Design review of a minibinder against a TusA family sulfurtransferase

A lone cysteine, sitting in a loop just ahead of a helix, marks the binding site on this target, a sulfurtransferase of the TusA family. The binder is an 87-residue miniprotein that faces the site with its first two helices. Every structure and effect on binding here comes from computational prediction, and none is measured.

Target sequence: MNRTQEASILRHDKPGERPDVTLDLRGVKCPMTFVRVKLALDKMNPDQHLEVLLDSGEAMHNVPRSIKEEGHRILKVEKSFGNSFSLLIQRNGEA

Starting binder sequence: SPEDEAIYQKIKGQFETLVRTLREDLAQLRREGASLAERLRYARVAKEAIVVLARRIPSPRLRRELLEAAERVYREIVREEIRLAAQ

Structure prediction before any mutation:
Amino acid sequence: MNRTQEASILRHDKPGERPDVTLDLRGVKCPMTFVRVKLALDKMNPDQHLEVLLDSGEAMHNVPRSIKEEGHRILKVEKSFGNSFSLLIQRNGEA
Amino acid sequence: SPEDEAIYQKIKGQFETLVRTLREDLAQLRREGASLAERLRYARVAKEAIVVLARRIPSPRLRRELLEAAERVYREIVREEIRLAAQ
């Protein structure tokens, strides 16, 4: 279990958009970005929200595509600090 | 075709990187005291990610080749994790 504690404490200065889980994958190389997202979603309940922080570039092409291919929903994409991006993902309803 | 082979070689490289990282991450999980169940879950999720990558290979033959290699590696990893838990 190599998901760090920092993913769960990144930020919560936006009331009303607090995700159930936050995962910071800046600095993580593909394809491990996708693996880490899948691990987090696998532990979550259906319909819960995951926020993922990603670097621009290859991860922003591959992670959203892979998430949609597995039936999860991307609810929001926002540009974040330092040319990174924040994805808000809703885990699909499958148990 | 040359295009199909290039796509395959890129995805094979990603697979090889994933396997190396998976073995390293499992070793770290063992050092952190993660249970066998947690480690096997990680391995399963990693294999699922390989299947997603393999779907992107256009050639059915090359796709099958990668999937067979992935299954073989996965079984080896699971067997080793179980063996280490029995120590």

The target's cysteine is C30, and the helix after it presents P31, M32, F34, V35 and L39, a hydrophobic strip bordered by charged side chains. In the starting model, binder helix 1 rests L18 and T21 on the near end of this strip, while helix 2 covers it with Y42, V45, A49 and L53. Binder D25, R41 and E48 form salt bridges with target R36, D42 and K38, respectively. Each step modifies the parent, meaning the best design so far.

Step 1 makes the substitution R44→F in binder helix 2. Versus the parent, it is predicted to bind worse. Neither the arginine nor the phenylalanine holds a lasting contact with the target, so the contacts do not explain the loss. R44 stays.

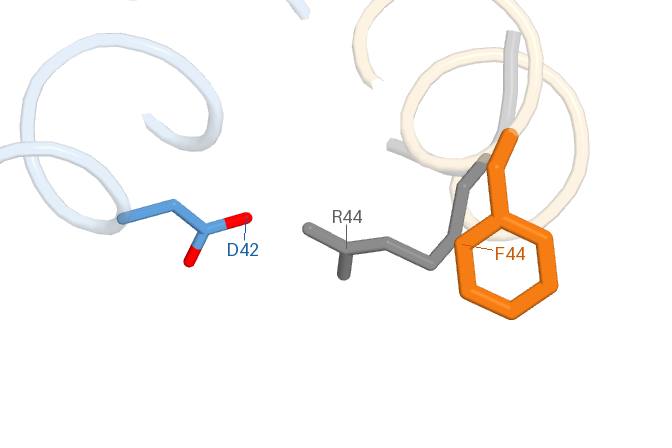
Binder substitution R44→F is shown with target D42, with the old side chain in gray, the new one in orange and the target in blue. Only one of the repeated predictions is pictured each time, with dashes for its possible hydrogen bonds; the text follows the consensus of the predictions, so the two can differ.

Step 2 combines R44→D and A46→T, both in helix 2. The predicted outcome for engagement of the target is a loss. Binder position 44 still has no settled partner, and T46 only grazes target V35, as the alanine does. Elsewhere, binder Q14 gains contact with target P31 and binder R55 pairs with target E69, without rescuing the variant. An aspartate may be unwelcome near target D42, but no such contact is seen and the substitutions cannot be judged separately. Both are dropped.

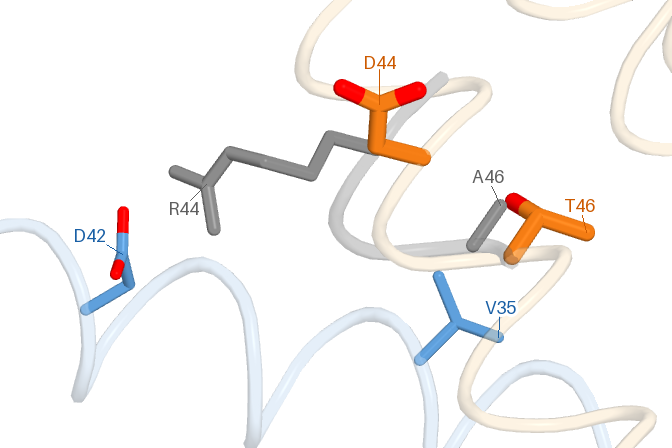
Binder substitutions A46→T and R44→D are shown with target V35 and D42.

Step 3 pairs Q14→E in helix 1 with A49→K in helix 2. This variant is expected to leave the binder far less able to bind the target. In the parent, binder Q14 brushes target P31 and E58, and binder A49 lies against target F34. The variant cannot be placed reliably on the target. A long, charged lysine may not fit where a methyl group meets an aromatic ring, and the new glutamate may be repelled by target E58. Either could be responsible, and neither is kept.

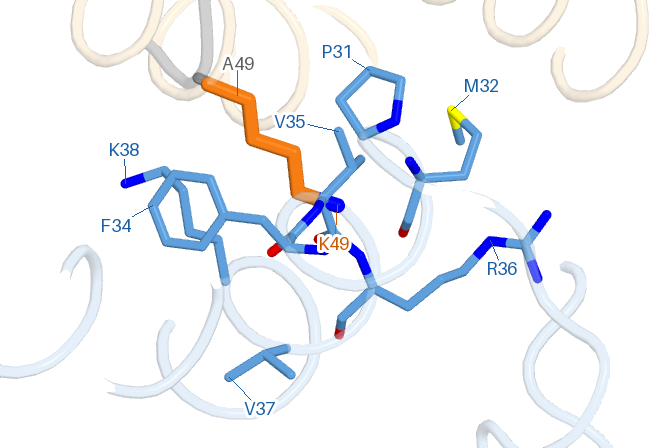
Binder substitution A49→K is laid onto the parent's pose, among target residues including P31, F34, V35 and K38.

Step 4 introduces D25→R in helix 1 and E48→H in helix 2. Compared with the parent, the pair is predicted to bind worse. Binder position 25 loses its salt bridge to target R36 and finds no replacement. Binder position 48 trades its salt bridge to target K38 for packing against F34. Removing acidic partners from basic target residues is a plausible cause, though the share of each is unknown. The starting design remains the parent.

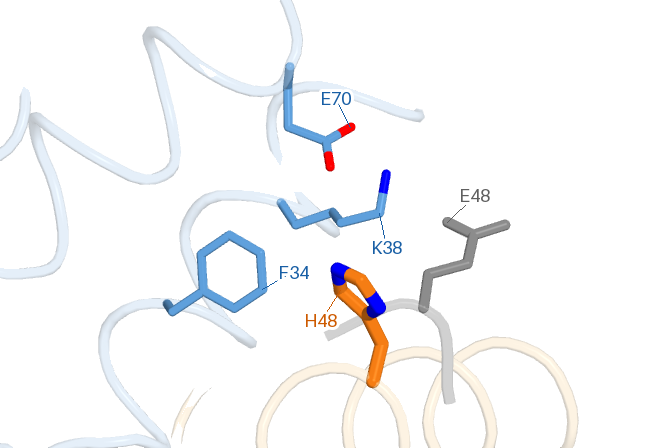
Binder substitution E48→H is shown with target F34, K38 and E70.

Step 5 makes the substitution A46→Y in helix 2. Its computed effect on engagement of the target is a large improvement. Where the alanine scarcely reaches target V35, the tyrosine packs against both M32 and V35. The ring probably fills vacant space over the hydrophobic strip, and a flexible methionine is a good partner for an aromatic face. Binder Q14 also settles onto target P31, and binder R41 gains a hydrogen bond to the backbone of target L39, although it comes near the like charge of target K43. This variant becomes the parent.

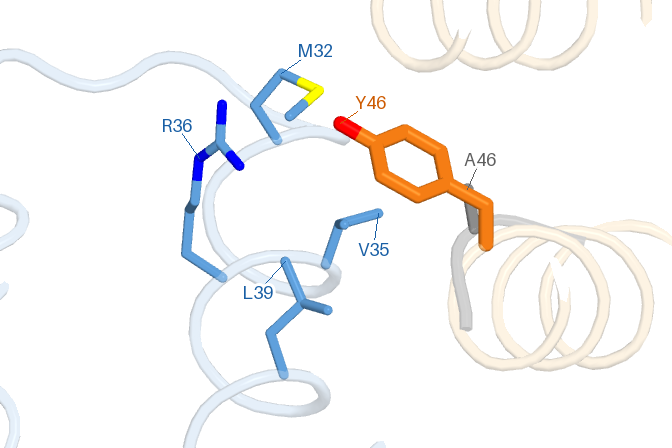
Binder substitution A46→Y is shown with target M32, V35, R36 and L39.

Step 6 combines L18→F in helix 1 with Y46→V in helix 2. The resulting binder is predicted to be far less able to bind the target. In the parent, binder L18 covers target P31 and V35, and binder Y46 covers target M32 and V35. The variant has no dependable pose from which to read new contacts. Valine presumably lacks the reach of tyrosine, while phenylalanine may crowd the space that leucine occupies. The parent is retained.

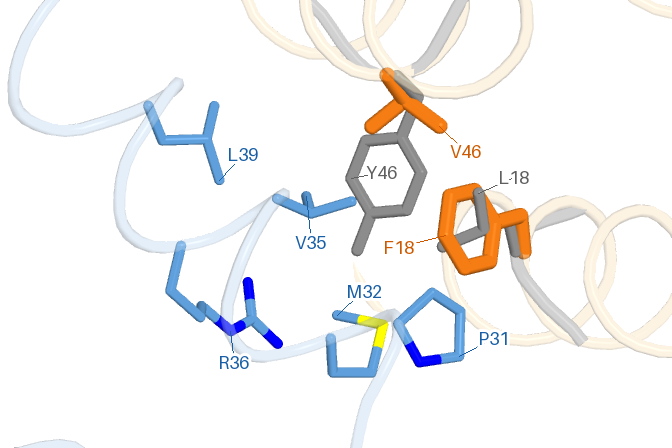
Binder substitutions L18→F and Y46→V are laid onto the parent's pose, with target P31, M32, V35, R36 and L39.

Step 7 pairs L18→Y in helix 1 with Y42→F in helix 2. Versus the parent, the variant is modelled as binding far worse. Binder L18 sits on target P31 and V35 in the parent, and binder Y42 on target L39, but after the change the placement of the binder is uncertain. This variant and the previous one both put an aromatic ring at binder position 18, which suggests limited room there. The loss of the hydroxyl at position 42 could also contribute. Neither substitution is carried forward.

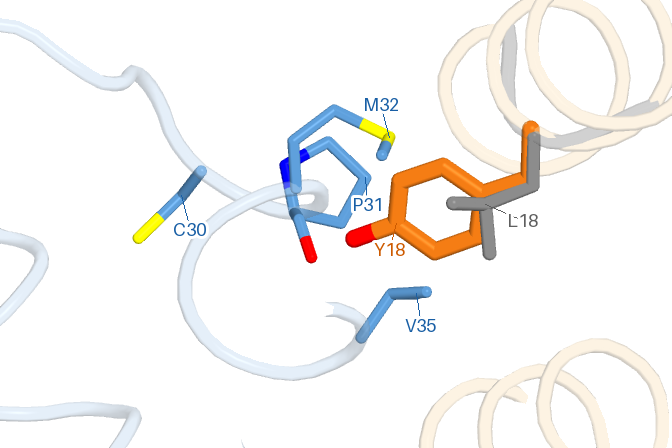
Binder substitution L18→Y is laid onto the parent's pose, with target C30, P31, M32 and V35.

Step 8 introduces V52→A and R56→E in helix 2. The predicted outcome for target engagement is a large loss. Binder V52 packs against target F34 and E70, which the alanine no longer holds. Binder R56 lies along target R65, despite their shared charge, and pairs with target E69. The glutamate pairs with R65 instead. Farther away, binder L18 leaves target V35 and binder R41 loses its backbone hydrogen bond. Resolving an apparent charge conflict thus seems insufficient to offset the lost contacts, although the substitutions are not tested apart. V52 and R56 stay.

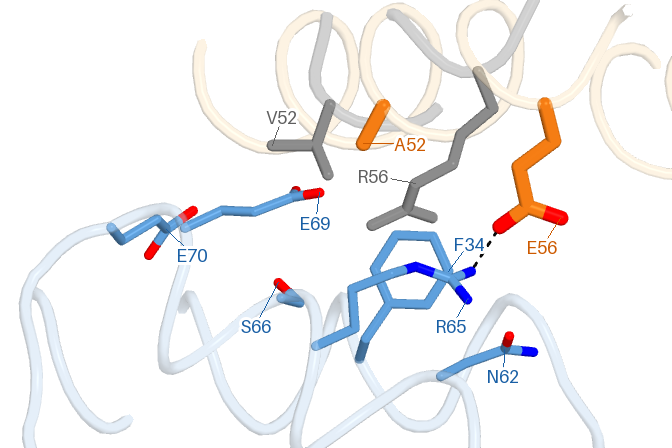
Binder substitutions R56→E and V52→A are shown with target F34, N62, R65, S66, E69 and E70.

Step 9 makes the substitution Y42→H in helix 2. It is expected to leave the binder less able to bind the target. Histidine still rests on target L39, and binder L53 gains contact with target P31, but binder R41 loses its hydrogen bond to the L39 backbone and its packing against target K43. The smaller, more polar ring may support this end of the interface less well. Y42 is kept.

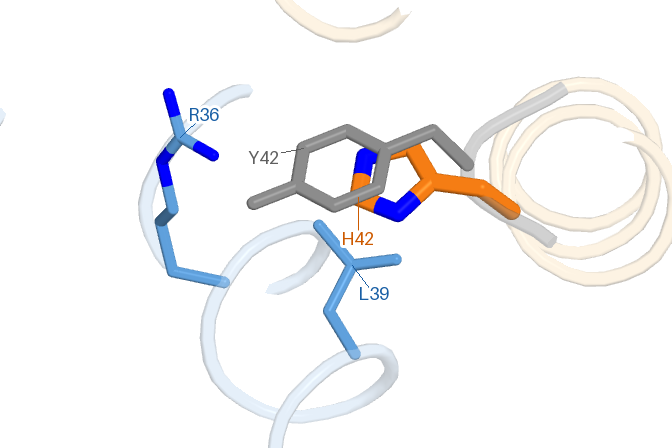
Binder substitution Y42→H is shown with target R36 and L39.

Step 10 makes the substitution E48→D in helix 2. Relative to the parent, it is predicted to bind far worse. The glutamate forms a salt bridge with target K38 while lying near the acidic target E70. Aspartate loses the bridge and keeps the unfavorable neighbor, probably because it is one methylene too short to reach the lysine. Binder R44 and V45 also lose their contacts with target D42, and binder L18 comes off target V35. Preserving the charge appears not to be enough, and E48 stays.

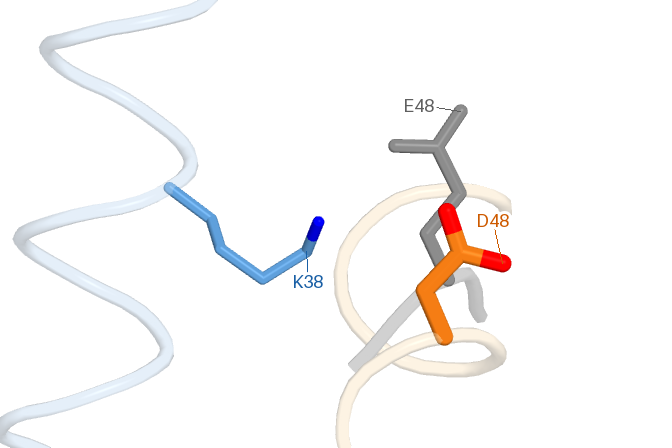
Binder substitution E48→D is shown with target K38.

Step 11 makes the substitution E48→F at the same position. The computed result for engagement of the target is a large loss. The ring packs against target F34, K38 and E70 and removes the like-charge pairing with E70, but it cannot form the salt bridge to K38. Binder K10 also loses its bridge to target E58, binder L18 its contact with target V35, and binder R41 its backbone hydrogen bond. Added packing seems a poor replacement for the charge pair, and the parent is unchanged.

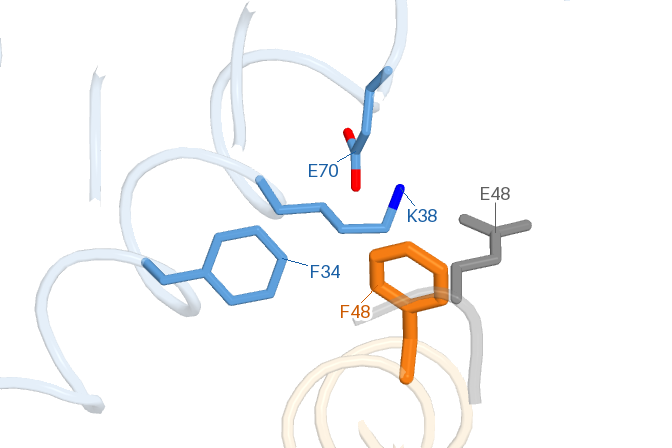
Binder substitution E48→F is shown with target F34, K38 and E70.

Step 12 combines Q14→W and L18→I, both in helix 1. The variant is predicted to leave the binder better able to bind the target. The glutamine packs only against target P31, whereas the tryptophan spreads across C30, P31, E58 and N62. The isoleucine keeps the leucine's contacts with target P31 and V35. Binder T17, Y46 and V52 also gain packing against target P31, L39 and S66, respectively. The broad indole covering the cysteine is an appealing explanation, but the gain belongs to the pair. Both substitutions enter the new parent, alongside Y46.

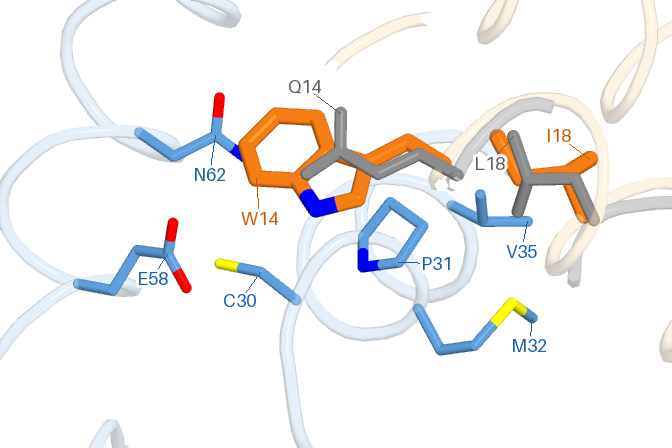
Binder substitutions Q14→W and L18→I are shown with target C30, P31, M32, V35, E58 and N62.

Step 13 makes the substitution E38→R in helix 2. Versus the parent, it is expected to bind far worse. The glutamate has no stable target contact, and the arginine only skims target D42 and K43, yet the binder shifts on the target. Binder W14 leaves target E58 and N62 and picks up K29, while binder K10 loses its bridge to E58. Reversing a charge near target K43 may disturb the electrostatic balance, but such faint contacts do not account for the size of the loss. E38 is retained.

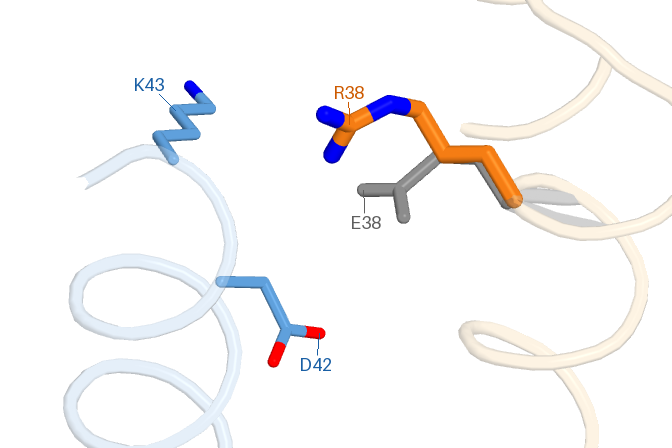
Binder substitution E38→R is shown with target D42 and K43, with the parent laid onto the new pose.

Step 14 pairs I18→V in helix 1 with Y46→W in helix 2. The modelled outcome for target engagement is a large loss. The pose shifts, and binder position 18 now touches target P31 and M32 in place of P31 and V35. At binder position 46, tryptophan keeps target M32 but gives up V35 and L39. Binder W14 gains a hydrogen bond to the backbone of target C30 while losing its packing on C30 and E58. Shrinking one side chain and enlarging the other may spoil their joint fit around target V35. Both are dropped.

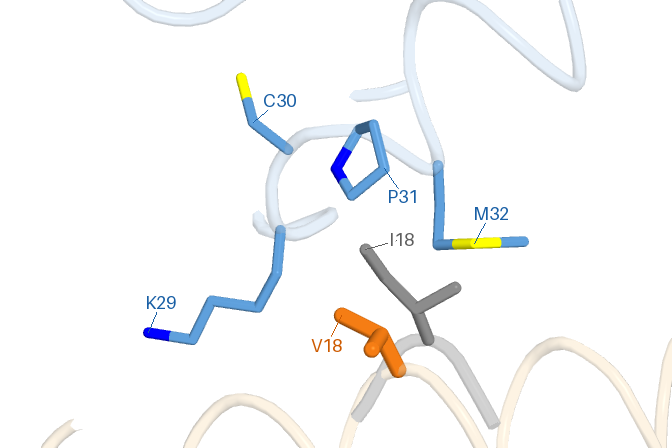
Binder substitution I18→V is shown with target K29, C30, P31 and M32, with the parent laid onto the new pose.

Step 15 introduces E48→K and A49→W in helix 2. This variant is predicted to be far less able to bind the target. In the parent, binder E48 pairs with target K38, and binder A49 nestles against target F34 and K38. No trustworthy arrangement emerges for the variant. A lysine facing a lysine and an indole in the space of a methyl group are both plausible causes. The parent stands.

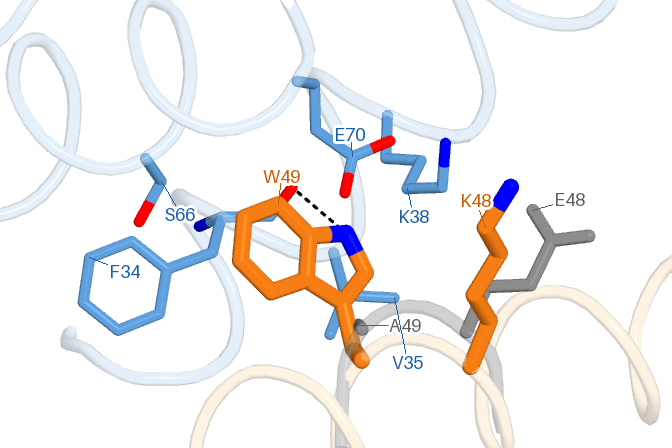
Binder substitutions A49→W and E48→K are shown with target F34, V35, K38, S66 and E70.

Step 16 makes the substitution E48→Y in helix 2. Compared with the parent, it is computed to bind far worse. Tyrosine lies against target K38 and E70 and removes a like-charge approach to target D42, but the salt bridge to K38 is gone. Binder R41 also loses its hydrogen bond to target L39 and its packing on D42. As with phenylalanine, touching the lysine appears to be worth less than pairing with its charge. E48 is kept.

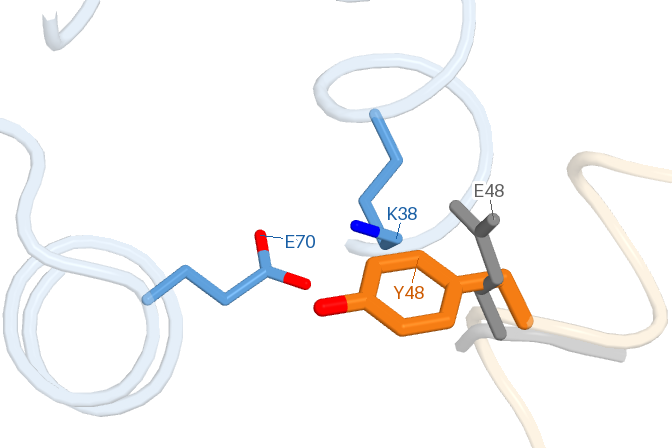
Binder substitution E48→Y is shown with target K38 and E70.

The best design overall is the one from step 12, carrying Q14→W, L18→I and A46→Y. It is predicted to bind far better than the starting design, and its interface is modelled with confidence.

Final binder sequence: SPEDEAIYQKIKGWFETIVRTLREDLAQLRREGASLAERLRYARVYKEAIVVLARRIPSPRLRRELLEAAERVYREIVREEIRLAAQ

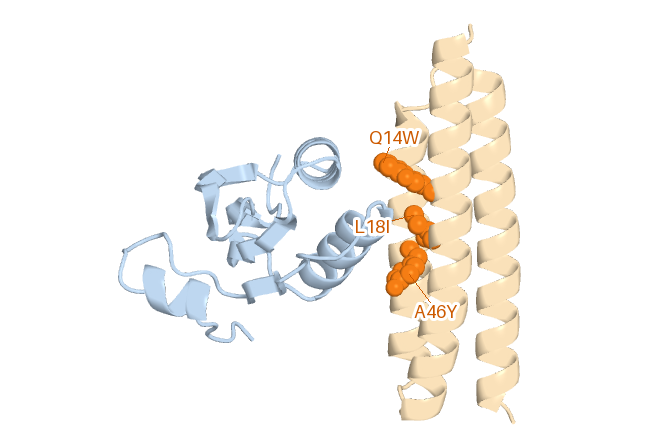
The whole final complex is shown with the target in pale blue, the binder in pale orange and the side chains that differ from the start as orange spheres.

The predictions favor a binder that covers the target's hydrophobic strip with closely fitted side chains. The clearest case is tyrosine at binder position 46, over target M32, V35 and L39. Tryptophan at binder position 14, over target C30 and P31, is favored together with isoleucine at 18. Tyrosine is preferred to histidine at binder position 42. Around target F34, the favored arrangement is a small binder residue at 49 and valine at 52, with arginine at 56 hydrogen bonding to target N62 and S66, though the evidence for these positions comes from paired substitutions.

At the charged border, the predictions favor glutamate at binder position 48, with both the charge and the length to pair with target K38. The best design also pairs binder K10 with target E58, and binder R41 and R44 with target D42. The clearest changes to avoid in the binder are aspartate, phenylalanine or tyrosine at 48, arginine at 38 and phenylalanine at 44, the last two showing that a residue with no lasting contact is not necessarily free to change. Aromatic rings at 18, bulky residues at 49, and valine or tryptophan at 46 are also suspect, but each appears only alongside another substitution.